Interviewer: How does a small helical protein cover a strip of oily side chains while satisfying the polar and charged groups along its edges? That is the problem posed by this site on a helix-turn-helix transcriptional regulator from Erysipelotrichales.

The target sequence is: MPERTLKRLGNTIREHRKQRGYSQQELSEITGISRRHIANIENGIANASFEIVTILVKELHISLDNIVFIEQFDFQSTMMNSISVQLSQCTDSQQKIIFKTIKCLMNEFITYNHFENETVKADS

The starting minibinder is: PNPLVRLQATVLDFALMMAPAPRLRYSILNAMIRHLEGLEQDDDIRALRRRVRRMAREIRPFAEEEAAEEAEERARRRGEGRDRRRRHN

The two are predicted to dock like this:
């Protein structure tokens, strides 16, 4: 993931939010995206999913021809093409190792979702 | 570089692209470090490990800030619940 592209996207979102006169909290309330997530995206710390980028672009009226948005999509296509090429170059034993890599990383997503659900339920 | 190591780097980059929060990014990077430490070491694996460790160091303060904010928010909500019960007693 190019760090420059991520920071450019974050800066574009921040600039358009300020142009609209929204605080991060107000934008959070309008979009349903958490304030923390918005702050992390704007600071270039978190990558925004396509769904989240679409919501922000729509609400902030960011042009779809925006060069930062186009660069984000080009990066995703490049990664998918690279995965396809590199997988075709792997032996069966190497593919088993990649499976293990993928599984290890996916477990972190599962653990994080469980933690978030417990955090929400802990309030009463 | 070795096709396996290139693909591991690409898979990591893809996972980080899909990770919306610094705490999740940090846990992904740490899981990758542990996974790579379990593999046969060559120059390509060592280089990837160094890169992943650097990335983990860079995101760590943001992950810690997020965790602290979540804990503060959680404690505030629990305190509000306790305060309501005391006021009703």
């Amino acid at each position: 993931m190019p760090e420059r592209t991520l920071k450019r996207l974050g800066n574009t979102i921040r600039e358009h939010r300020k142009q609209r006169g929204y605080s991060q909290q107000e934008l959070s309330e309008i979009t349903g995206i958490s304030r923390r997530h918005i702050a992390n995206i704007e600071n270039g710390i978190a990558n925004a999913s396509f769904e989240i980028v679409t919501i922000l672009v729509k609400e902030l009226h960011i042009s779809l021809d925006n060069i930062v948005f186009i660069e984000q999509f080009d990066f995703q296509s490049t990664m998918m093409n690279s995965i396809s090429v590199q997988l075709s170059q792997c032996t069966d034993s190497q593919q088993k190792i990649i499976f293990k890599t993928i599984k290890c990383l996916m477990n972190e997503f599962i653990t994080y979702n469980h933690f978030e659900n417990e955090t929400v339920k802990a309030d009463s | 570089p070795n096709p396996l190591v290139r693909l591991q780097a690409t898979v990591l980059d893809f996972a980080l692209m899909m990770a919306p929060a610094p705490r999740l990014r940090y846990s992904i990077l740490n899981a990758m470090i542990r996974h790579l430490e379990g593999l046969e070491q060559d120059d390509d694996i060592r280089a990837l490990r160094r890169r992943v460790r650097r990335m983990a160091r860079e995101i760590r303060p943001f992950a810690e800030e997020e965790a602290a904010e979540e804990a503060e928010e959680r404690a505030r909500r629990r305190g509000e619940g306790r305060d309501r019960r005391r006021r009703h007693n």

Designer: The site is mostly helical, with methionine, isoleucine and phenylalanine bordered by glutamine, threonine and glutamate. All structures and binding outcomes here come from computation, not measurement.

Interviewer: Start with Q8I, in the binder's first helix. Is predicted binding stronger or weaker?

Designer: Neither; about equal. Gln8 lies against the target's Ile98 and hydrogen-bonds to Thr101. Isoleucine cannot make that bond and only grazes the surface, so the bond seems dispensable. The starting design remains the parent sequence, the best so far.

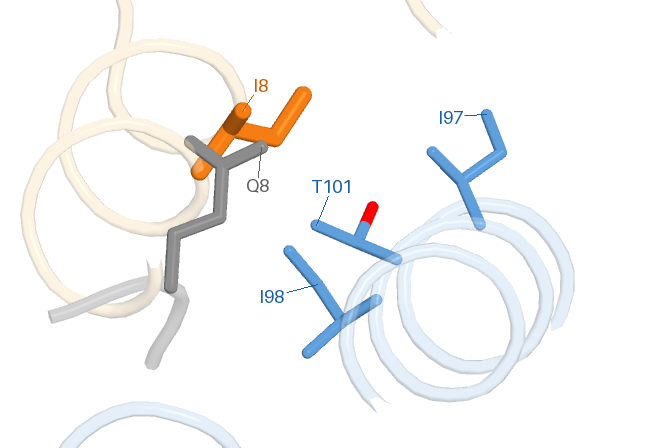
Q8I beside the target's Ile97, Ile98 and Thr101, with the old side chain gray, the new one orange and target residues blue. Throughout, dashed lines are the polar contacts of just the one model drawn; the text goes by what most predictions agree on, which may be fewer bonds.

Interviewer: Does F14T, also in the first helix, weaken predicted binding?

Designer: No, it strengthens it. Phe14 rests on the target's Met79, Met80 and Ile83. Threonine keeps Met79 and hydrogen-bonds to Ser82, while the binder's Val11 gains contact with Met79 and Ile83. Removing the bulky ring may let the helix fit better. F14T enters the parent sequence.

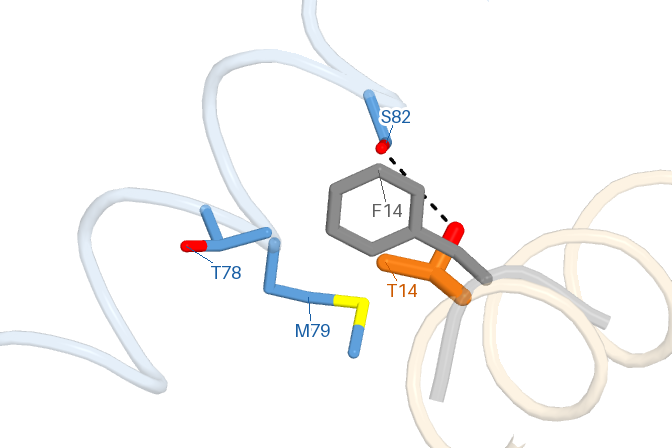
F14T with the target's Thr78, Met79 and Ser82.

Interviewer: Are V11L, A21V and S27I together expected to gain affinity?

Designer: No, they reduce it. In the first helix, Leu11 keeps the target's Ile102 and reaches Ile98, but loses valine's contacts with Met79 and Ile83. Loop position 21 still touches Tyr112. In the second helix, Ile27 meets Glu108 without serine's hydrogen bond. The binder shifts, and its Thr14 loses the bond to Ser82. Added bulk may be responsible, though no replacement is isolated.

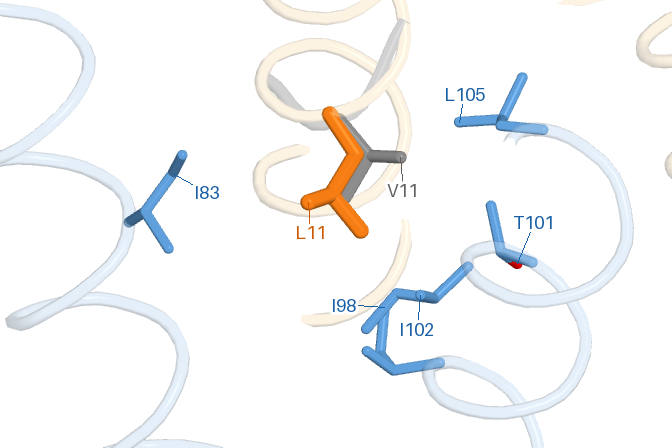
V11L with the target's Ile83, Ile98 and Ile102.

Interviewer: Which word suits predicted binding with H35N, in the second helix: stronger or weaker?

Designer: Neither. His35 lies against the target's Lys100 and Thr101, hydrogen-bonding to the latter. The shorter asparagine hardly reaches them, apparently at little cost. The parent sequence keeps histidine.

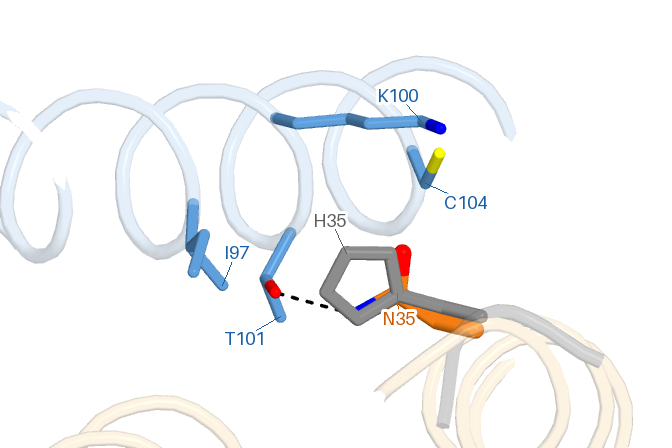
H35N near the target's Lys100, Thr101 and Cys104.

Interviewer: Does L7N, in the first helix, make a weaker binder in the model?

Designer: Yes, weaker. Leu7 nestles among the target's Ile83, Gln86, Leu87 and Ile98. Asparagine retains only Gln86 and Ile98. The binder's Arg6 gains a hydrogen bond to Gln89, but an amide in such oily surroundings probably sheds water without enough compensation.

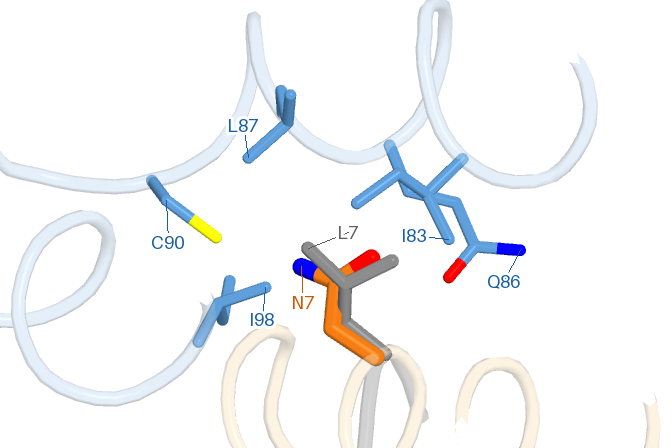
L7N among the target's Ile83, Gln86, Leu87 and Ile98.

Interviewer: Is the combination of L7I, V11Q and L24N a predicted gain?

Designer: No, predicted affinity falls sharply, and no reliable bound arrangement emerges. In the parent sequence, Val11 touches the target's Met79, Ile83 and Ile102, and Leu24, in the second helix, covers Phe109 and Tyr112. Putting amides on both hydrophobic patches is a plausible cause, but the altered branching at position 7 could contribute.

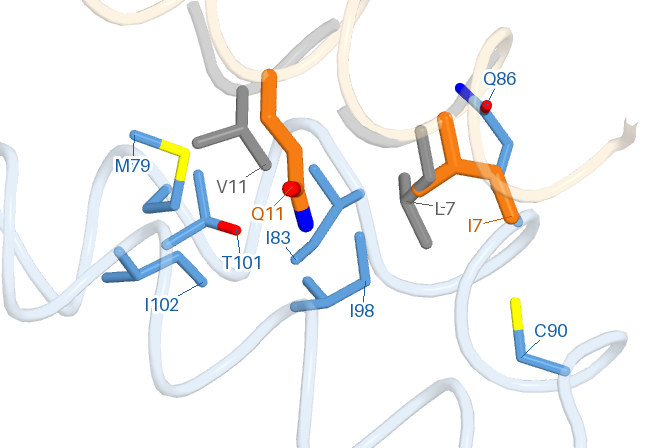
L7I and V11Q near the target's Met79, Ile83, Ile98 and Ile102.

Interviewer: For E66Q, in the third helix, is modelled binding stronger or weaker?

Designer: About equal. Glu66 only brushes the target's Tyr112, whereas glutamine hydrogen-bonds to it. A peripheral bond competes with water, which may be why it adds little. The replacement is not kept.

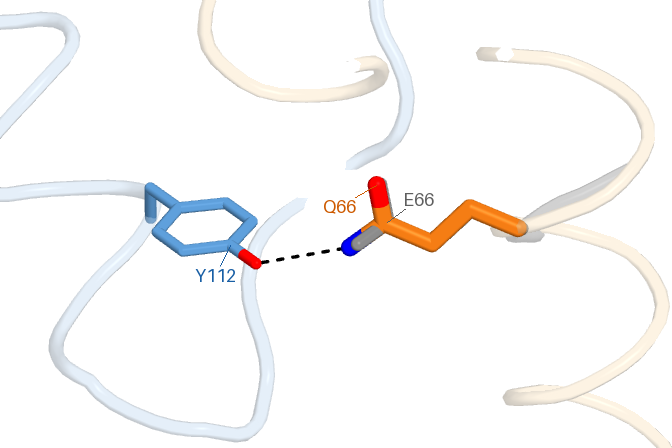
E66Q beside the target's Tyr112.

Interviewer: Is L7A expected to weaken binding?

Designer: No, to strengthen it. Alanine gives up leucine's contacts with the target's Ile83 and Leu87, keeping Gln86 and Ile98. Nearby, the binder's Pro3 and Arg6 engage Gln89, and Thr10 meets Ser82. Asparagine also allowed the Arg6 bond, so that alone is no explanation. I infer that alanine lets the helix settle without burying a polar group. L7A joins the parent sequence.

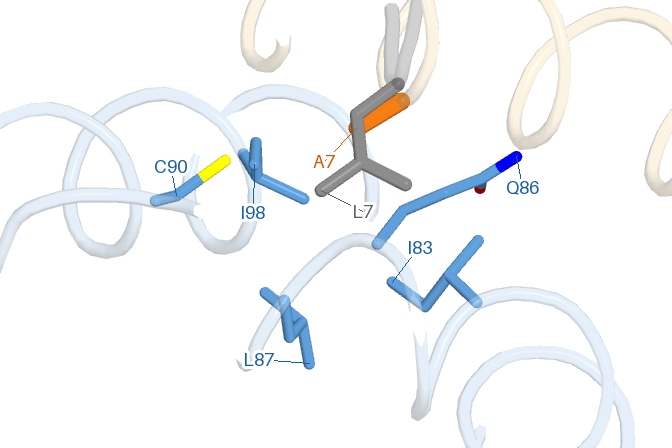
L7A among the target's Ile83, Gln86, Leu87 and Ile98.

Interviewer: Do A7L, P22A and L29I improve predicted affinity?

Designer: No, they reduce it. Leu7 recovers the target's Ile83 and Leu87, but the binder's contacts through Pro3 and Arg6 to Gln89, and through Thr10 to Ser82, disappear. Positions 22 and 29, in the second helix, have no lasting target contact before or after. The result fits a preference for alanine at 7, although the other replacements could affect the fold.

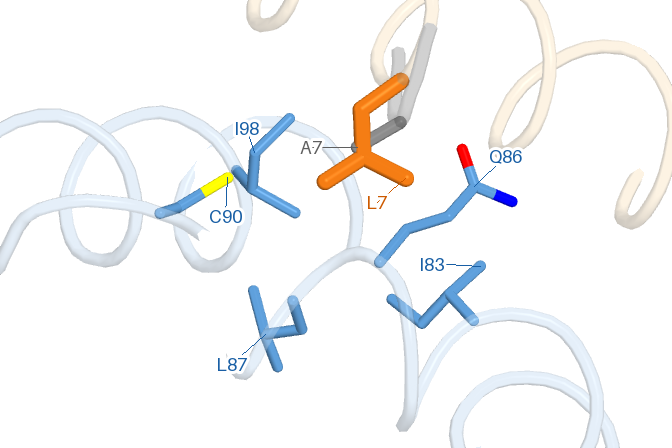
A7L with the target's Ile83, Gln86, Leu87 and Ile98.

Interviewer: Take H35N on the current parent sequence. Stronger or weaker, as computed?

Designer: Again, about equal. Asparagine exchanges histidine's contacts with the target's Lys100 and Thr101 for Cys104, and the binder's Met32 leaves Leu105. The hydrogen bond to Thr101 still looks optional. His35 stays.

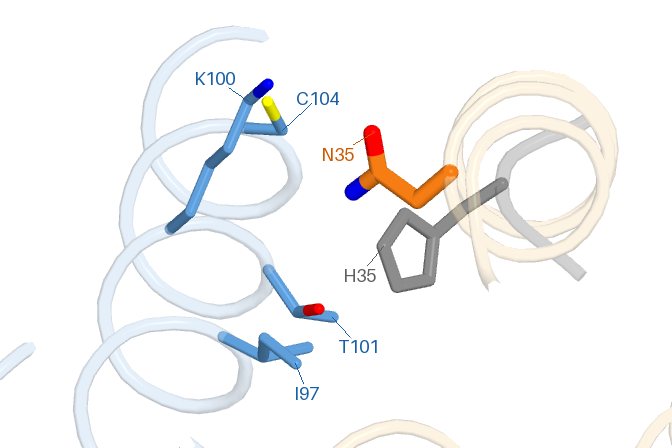
H35N beside the target's Lys100, Thr101 and Cys104.

Interviewer: Does L39V, in the loop after the second helix, weaken predicted binding?

Designer: No, it is essentially unchanged. Leu39 leans on the target's Ile97, which the shorter valine scarcely reaches. Elsewhere, the binder's Tyr26 and Glu64 pick up Val120. The loop contact seems to matter little, and the parent sequence stands.

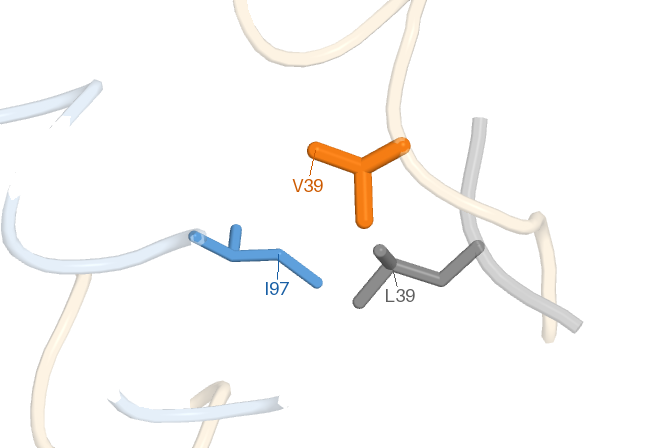
L39V next to the target's Ile97.

Interviewer: Are L4A, A19D and I28Q a computed gain in affinity?

Designer: No, a large loss, with no dependable model of the complex. In the parent sequence, Leu4 in the first helix covers the target's Gln94, Ile97 and Ile98. Ala19 in the loop touches Phe109, and Ile28 in the second helix touches Leu105 and Phe109. The variant trims one hydrophobic contact and puts a charge and an amide beside an aromatic ring. Any of these could hurt.

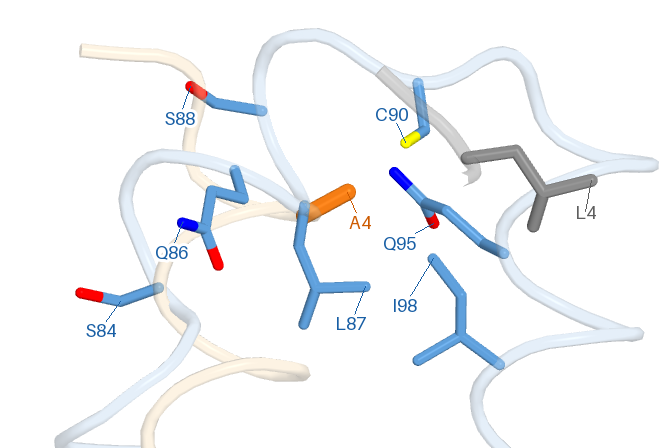
L4A with the target's Gln86, Leu87, Cys90 and Ile98.

Interviewer: With M32F, in the second helix, is expected binding stronger or weaker?

Designer: Neither. Phenylalanine lies on the target's Thr101 and Leu105, just as methionine does. This spot appears to accept either hydrophobic shape without rewarding the ring. Met32 remains.

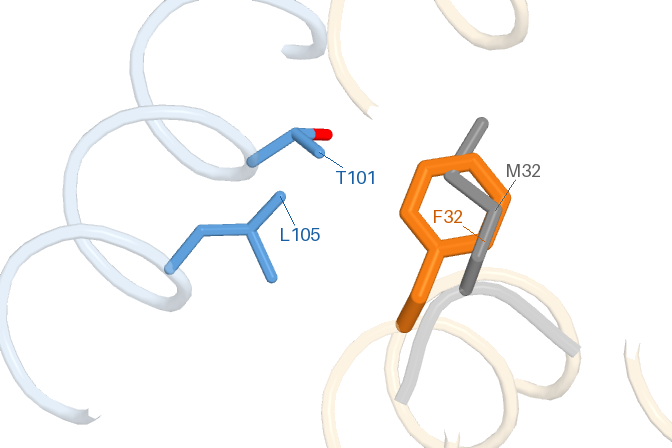
M32F against the target's Thr101 and Leu105.

Interviewer: Does R74Q, in the third helix, weaken modelled binding?

Designer: No, it stays about the same. Arg74 hydrogen-bonds to Thr119 near the target's tail, while glutamine makes only glancing contact. That bond is probably too exposed to contribute much. The replacement is set aside.

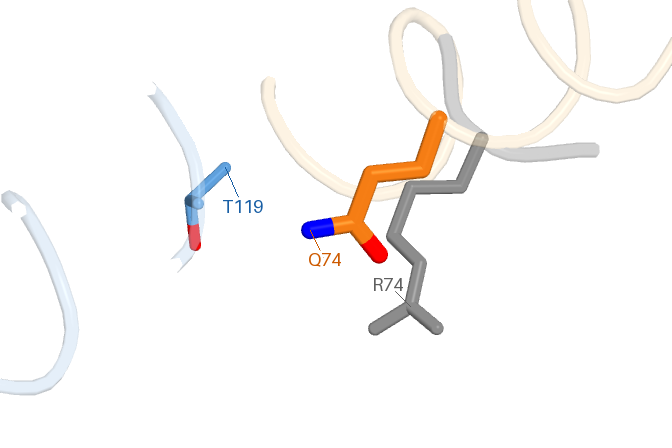
R74Q near the target's Thr119.

Interviewer: Do Q8I, M17A and L39V together raise predicted affinity?

Designer: Yes, it improves, and all three enter the parent sequence. The contacts do not explain why. Ile8 loses glutamine's bond to the target's Thr101, Val39 loosens its hold on Ile97, and the binder's Thr14 no longer bonds to Ser82. Position 17, in the first helix, has no persistent contact here as methionine or alanine. Q8I and L39V were each neutral alone, but M17A is never isolated, so the credit belongs to the combination.

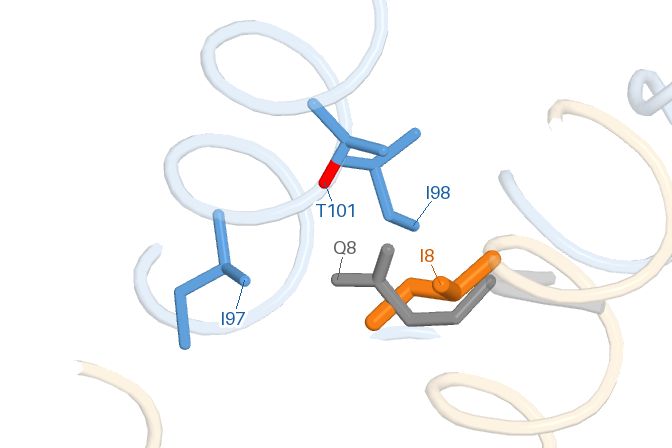
Q8I with the target's Ile97, Ile98 and Thr101.

Interviewer: And L12A, H35I and R74Q: stronger or weaker in the prediction?

Designer: Far weaker, with no trustworthy placement on the target. In the parent sequence, Leu12 in the first helix just skims the target's Leu105, His35 bonds to Thr101, and Arg74 has no stable contact. Earlier variants tolerated R74Q and asparagine at 35. Perhaps Leu12 supports the binder's own fold, or branched isoleucine fits poorly at 35, but the effects cannot be separated.

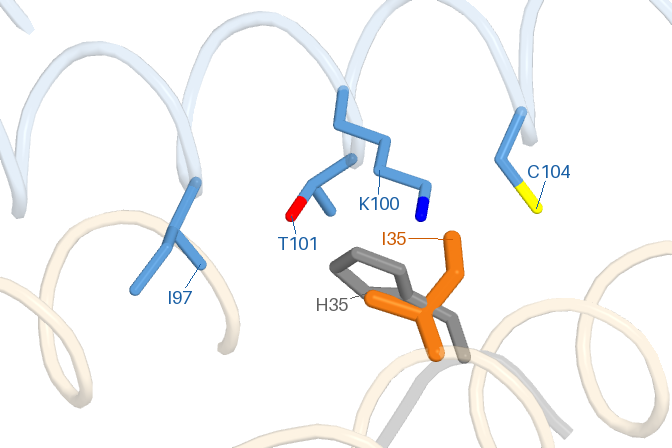
H35I near the target's Lys100, Thr101 and Cys104.

Interviewer: Which design is best overall?

Designer: The one carrying L7A, Q8I, F14T, M17A and L39V. It is predicted to bind far better than the start, with a confidently modelled interface.

Its sequence is: PNPLVRAIATVLDTALAMAPAPRLRYSILNAMIRHLEGVEQDDDIRALRRRVRRMAREIRPFAEEEAAEEAEERARRRGEGRDRRRRHN

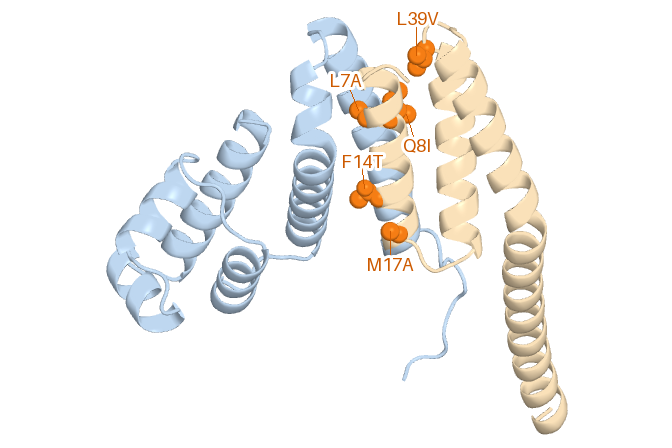
The whole final complex, with the target pale blue, the binder pale orange and side chains that differ from the start as orange spheres.

Interviewer: So what does this target want from a binder?

Designer: The predictions favor close hydrophobic packing by the first two helices, with modest side chains in key places: alanine at binder position 7 against the target's Gln86 and Ile98, and threonine at 14 against Met79. The best design also sets Leu4 on Ile97 and Ile98, Val11 on Met79, Ile83 and Ile102, and Ala15, Met18, Ala19, Leu24 and Ile28 around Phe109. Binder position 32 accepts methionine or phenylalanine.

Polar binder residues line the edges: Arg6 pairs with the target's Gln89, Thr10 with Gln86, and Ser27 and Arg34 with Glu108. Making or breaking hydrogen bonds at binder positions 8, 35, 66 and 74 changes little by itself.

The predictions argue against leucine or asparagine at 7 and phenylalanine at 14. More tentatively, since the evidence comes from combined replacements, they discourage extra bulk at 11, amides or charges at 11, 19, 24 and 28, trimming Leu4 or Leu12, and isoleucine at 35.